Mutating a minibinder against an OB-fold protein from Methanococcus maripaludis

The binder covered a surface made of a beta-sheet face and a neighbouring C-terminal helix. That surface belongs to a Methanococcus maripaludis protein annotated as a nucleic acid binding OB-fold, tRNA/helicase-type, of which the sequence here may be one domain. All structures and binding outcomes below came from computation, not experiment.

Target: MYNLQKIGEIDQSLIENKIAIIGTVIGLENDENYDKLEIEDASGKIIISKDKSVKLTTGSRILAFGTLKITPKGLIIFSEAIVDISESSPKLLGKFMEKIKNYEI

Starting binder, 64 residues: MSEEEELLEKAFEKAVKIMKENPDLGLAEVFIQEKPDELLAALIFKDKDGNLVMAEPIRVKKKN

Structure prediction before any mutation:
Amino acid sequence: MYNLQKIGEIDQSLIENKIAIIGTVIGLENDENYDKLEIEDASGKIIISKDKSVKLTTGSRILAFGTLKITPKGLIIFSEAIVDISESSPKLLGKFMEKIKNYEI
Amino acid sequence: MSEEEELLEKAFEKAVKIMKENPDLGLAEVFIQEKPDELLAALIFKDKDGNLVMAEPIRVKKKN
């Protein structure tokens, strides 16, 4: 389970913890092995690493999850996956909600 | 079974399992993304204190 954090509430106490964030991509930096994204929410900004196979643009709203690490440049999330929630499928979401609605919990 | 149907079944089963194992968690948000090579579902739960927690996303690989 990943704790969903406001970016401004992420600090050194969460290092090595599994965390998730929701925010907007405001910057992209390509690197030899992986790419870095700058993500912003109302509370702050953070850098996350992503696999090069994940394709994103600035302005995309995302849900990212991974492990918080400390680097010489500061705190960074090493992402395990990224969901582009501005491209979420309303059709599939609707079908899922129908299945959940029919379940008593 | 289609990839869409497999994703929905896996996501449903995971949501039910988590709520059964954690009676204080309710399903709060769901995001489903169609990527070029996979389908992905993210499940977000809220506990009794209002804290949000996320399970590992469900992925179903698409066939070319």

Each round mutated the parent, meaning the best design so far, and was judged against it.

Round 1 made Leu40Gln in the binder's second strand, and predicted binding stayed about level. Glutamine lay against target Val83 just as leucine had, so this contact apparently tolerated a polar side chain of similar size.

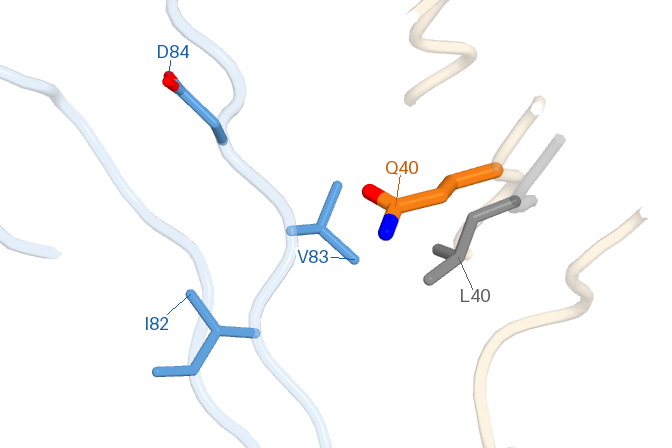
Leu40Gln near target Ile82, Val83 and Asp84, with the old side chain gray, the new one orange and target residues blue. These views use one predicted model apiece and draw its polar contacts as dashes; the text counts only contacts that most of the models share.

Arg59Met, in the third strand, came out even in the prediction in round 2. Arginine had hydrogen-bonded to the backbone of target Glu80, whereas methionine found no lasting partner, suggesting that the bond contributed little.

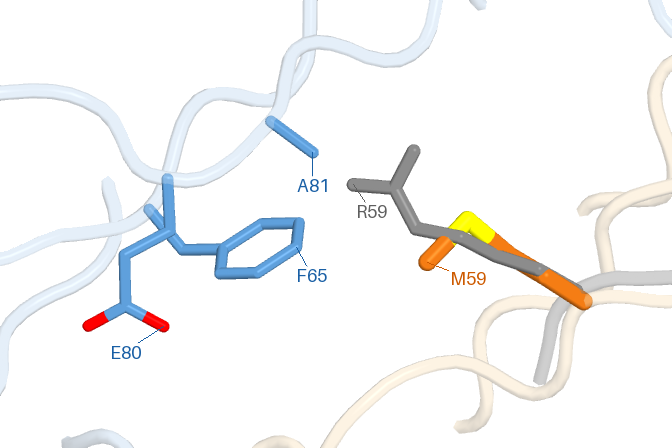
Arg59Met with target Phe65, Glu80 and Ala81.

In round 3, Ala55Gln left the binder about as likely to bind, by the model. This third-strand alanine had only grazed target Met1 and Tyr2. Glutamine rested against Met1, but the second strand lost contacts with target Val83 and Leu4, perhaps cancelling any gain.

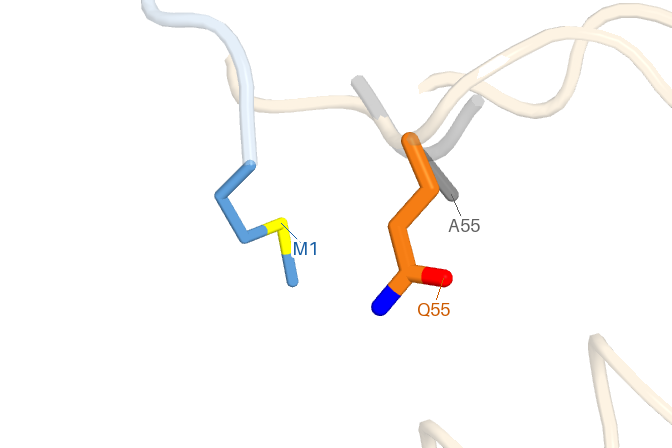
Ala55Gln beside target Met1.

Round 4 tried Leu27Phe in the first strand, with no real change in predicted binding. The ring kept leucine's contacts with target Phe96 and Ile100 and also reached Met97, while binder Val30 left target Leu93. There seemed to be room for a ring, but no reward for it.

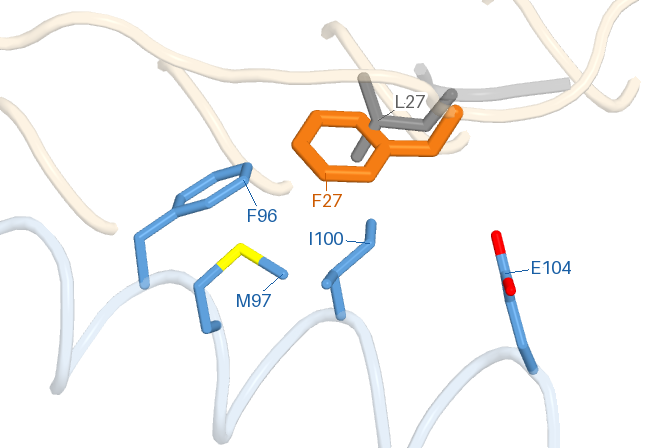
Leu27Phe among target Phe96, Met97, Ile100 and Glu104.

Met54Ile tied with the parent in the prediction in round 5. Both residues paired their third-strand backbone with target Tyr2 and touched Leu63 and Phe65. Isoleucine traded target Ala20 for Leu4, one greasy contact for another. The starting design was still the parent.

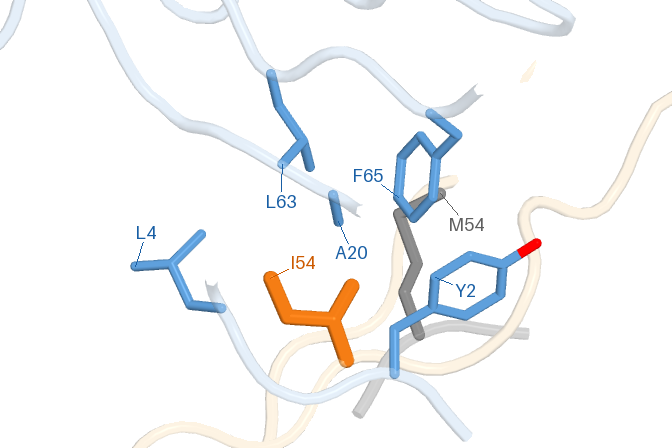
Met54Ile with target Tyr2, Leu4, Ala20, Leu63 and Phe65.

Round 6 brought Phe12Ile, in the binder's helix, which was predicted to boost binding. Phenylalanine had leaned on target Lys99, Ile100 and Tyr103, while isoleucine touched Phe96 in place of Ile100. Binder Ala15 now reached Phe96 too, and binder Met19 took over Ile100, although Leu8 and Ala11 gave up some contacts. The smaller side chain probably let the helices fit together better. This design became the parent.

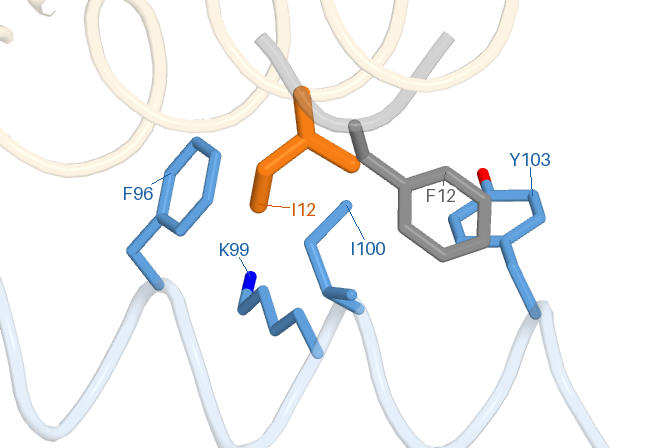
Phe12Ile facing target Phe96, Lys99, Ile100 and Tyr103.

Ile12Trp came out behind in the prediction in round 7. Tryptophan touched the same target residues as the original phenylalanine, and both it and binder Ala15 lost Phe96. With either ring doing worse than isoleucine, the position appeared to suit a compact aliphatic residue, which was kept.

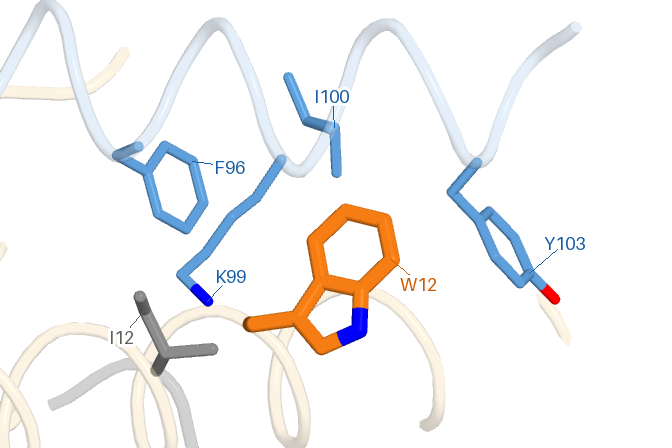
Ile12Trp facing target Phe96, Lys99, Ile100 and Tyr103.

Round 8 tested Arg59Trp, and the modelled binding hardly moved. The hydrogen bond to target Glu80 gave way to a ring contact with Ala81. Since arginine, methionine and tryptophan all fared alike, this end of the strand seemed permissive.

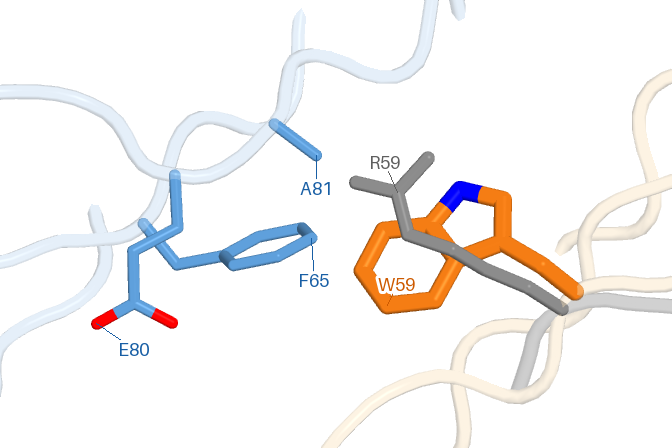
Arg59Trp near target Phe65, Glu80 and Ala81.

Round 9 combined Ile32Val and Lys35Glu in the first strand, making the binder less likely to bind, by the model. Valine kept the backbone pairing with target Ser89 and the contacts with Leu92 and Phe96, and added Leu93. Glutamate lost lysine's hydrogen bond to the backbone of target Ile82, as expected of a carboxylate, which cannot donate to a carbonyl. That loss was a plausible cause, but neither mutation was tested alone.

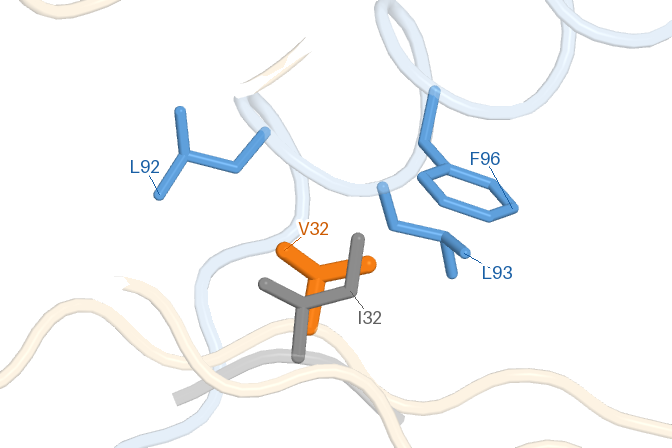
Ile32Val with target Leu92, Leu93 and Phe96.

Ala11Val and Gln33Glu arrived together in round 10 and were predicted to boost binding greatly. In the helix, valine sat firmly against target Phe96, which alanine had only brushed. In the first strand, glutamate kept glutamine's contact and backbone hydrogen bond with target Asp84, despite bringing like charges close. Better burial of Phe96 was the easier explanation, but the credit belonged to the pair, and both entered the parent.

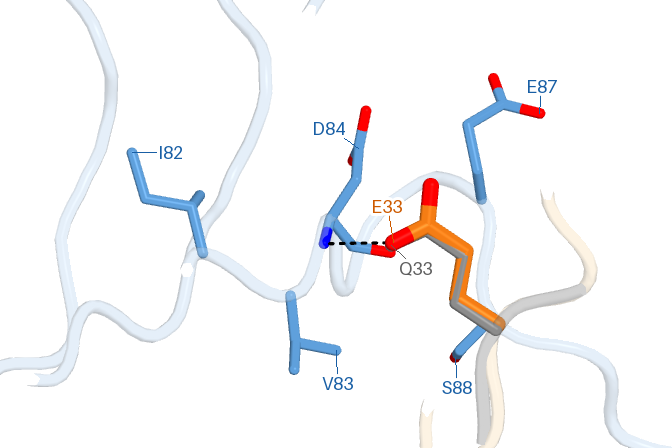
Gln33Glu alongside target Ile82, Val83, Asp84, Glu87 and Ser88.

In round 11, Glu4Asp was predicted to diminish binding. Near the start of the binder's helix, glutamate had formed salt bridges with target Lys91 and Lys95 and touched Leu92. Aspartate held none of these. It has the same charge but is one methylene shorter, so reach was the likely problem.

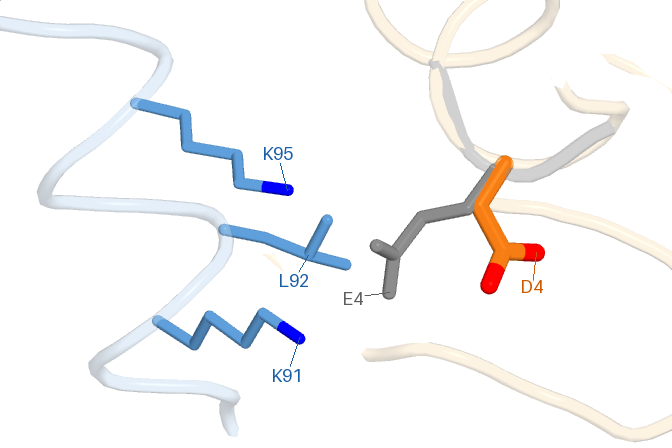
Glu4Asp with target Lys91, Leu92 and Lys95.

Glu34Arg, in round 12, finished level with the parent in the prediction. This first-strand glutamate had scarcely met target Leu92, while arginine lay against it and hydrogen-bonded to Ser89. Meanwhile binder Glu4 lost its salt bridges and Glu5 picked up target Lys95, so gains and losses may have balanced.

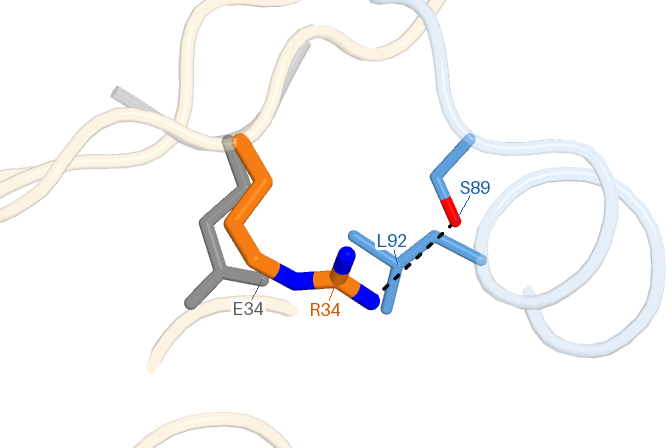
Glu34Arg next to target Ser89 and Leu92.

Round 13 put Val11Tyr and Ala15Arg into the helix, and the design came out far behind in the prediction. Both original residues had touched target Phe96. Tyrosine met Ile100 instead, arginine only skimmed Ile100, and the salt bridges from binder Glu4 to target Lys91 and from Glu9 to Lys99 disappeared. The added bulk probably displaced the helix, though the blame could not be divided.

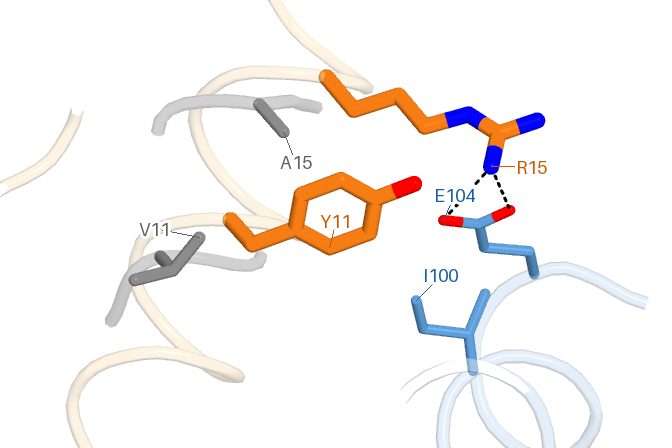
Val11Tyr and Ala15Arg near target Ile100 and Glu104, with the old binder laid onto the new pose.

With Glu56Gln in round 14, the binder became more likely to bind, by the model. Glutamate had made only glancing contact with target Tyr2. Glutamine lay against target Met1 and hydrogen-bonded to its backbone, and the third strand's pairing shifted by one residue: binder Val53 and Ala55 replaced Leu52 and Met54 as partners of target Leu4 and Tyr2. A neutral amide, able to donate as well as accept hydrogen bonds, may have favored this arrangement. The mutation joined the parent.

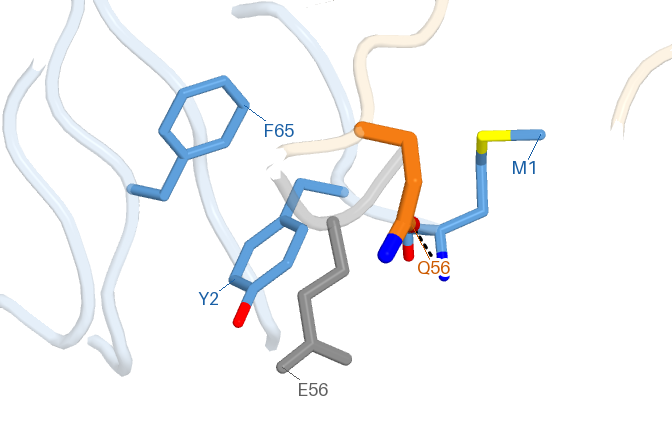
Glu56Gln near target Met1, Tyr2 and Phe65, with the old binder laid onto the new pose.

Val53Phe, in round 15, was predicted to diminish binding sharply. Valine had paired its backbone with target Leu4. Phenylalanine instead lay against Met1 and Asn3, and the Leu4 pairing reverted to binder Leu52. Binder Ala42 also lost target Phe65. The ring seemed to undo the strand alignment that had come with Gln56.

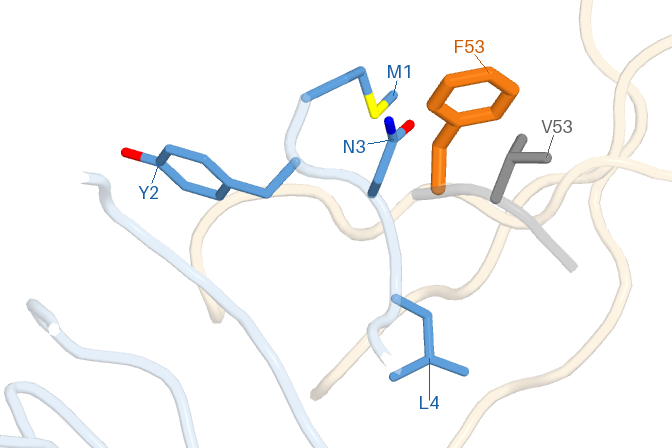
Val53Phe along target Met1, Tyr2, Asn3 and Leu4.

Round 16 paired Val11Ala with Glu33Thr and fell behind in the prediction. Alanine once more only grazed target Phe96. Threonine kept glutamate's contact with target Glu87 but lost Asp84, including the backbone hydrogen bond. Relieving the like-charge pairing was evidently not enough, but with both positions changed again, their contributions stayed unresolved.

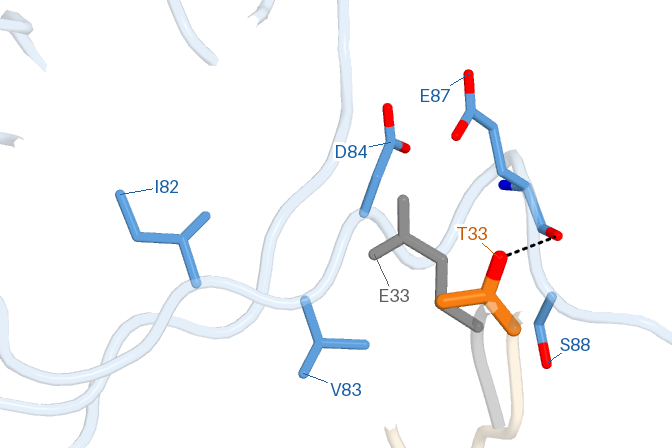
Glu33Thr alongside target Ile82, Val83, Asp84, Glu87 and Ser88.

Ala41Val made the binder much less likely to bind, by the model, in round 17. This second-strand alanine had been only marginally in touch with target Val83, and valine had no stable target contact, so direct contacts did not explain the drop. Changes along the helix, including binder Leu8 leaving target Phe96, hinted that the extra bulk disturbed the binder's own packing.

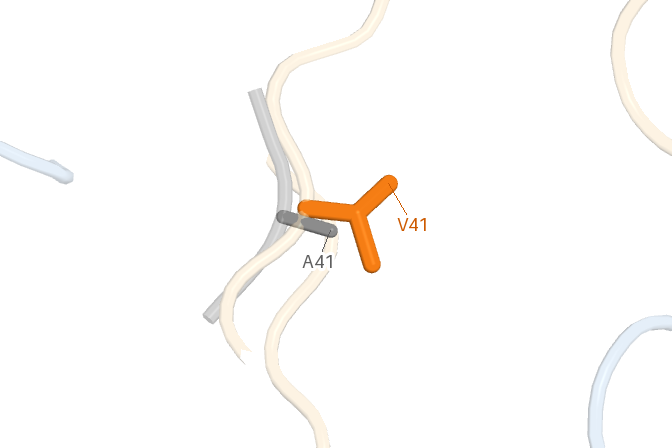
Ala41Val, with no target residue close enough to be drawn.

Round 18 made Ile44Ala in the same strand, and predicted binding was essentially unchanged. Isoleucine had touched target Leu63, whereas alanine merely brushed Leu4. Binder Phe31 picked up Leu63 and Ala55 reached Leu4, possibly compensating. The parent stayed as it was.

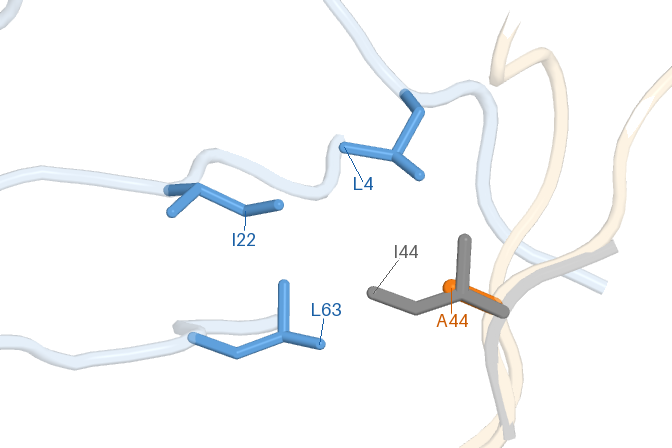
Ile44Ala near target Leu4, Ile22 and Leu63.

The best design was the one from round 14, carrying Ala11Val, Phe12Ile, Gln33Glu and Glu56Gln. It came out far ahead of the start in the prediction, with a confidently modelled interface.

Final binder: MSEEEELLEKVIEKAVKIMKENPDLGLAEVFIEEKPDELLAALIFKDKDGNLVMAQPIRVKKKN

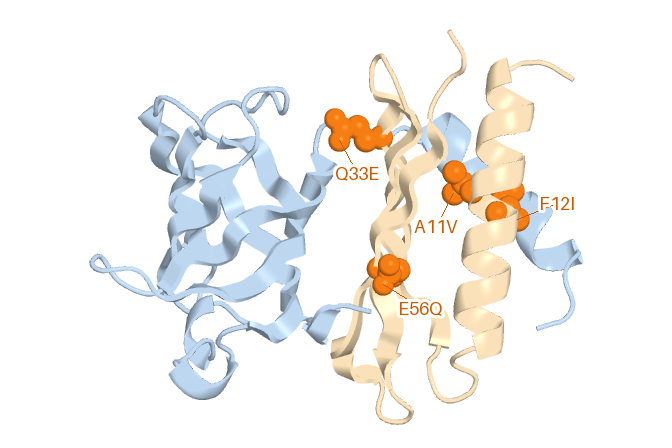
The whole final complex, with the target pale blue, the binder pale orange and side chains that differ from the start as orange spheres.

Against this target, the predictions favored compact hydrophobic residues around its Phe96: valine at binder position 11, isoleucine at 12 and alanine at 15. They also favored the reach of glutamate at binder position 4 for target Lys91 and Lys95. In the strands, the preferred design paired binder Ile32 with target Ser89 and kept Glu33 and Lys35, although these three were only ever changed in pairs. Along the target's N-terminal strand, the model preferred valine at binder position 53 and neutral glutamine at 56.

Binder positions 27, 34, 40, 44, 54, 55 and 59 tolerated the substitutions tried. The predictions argued against rings at 12 or 53, added bulk at 11 and 15 together, a shorter acid at 4, and even the small step from alanine to valine at 41.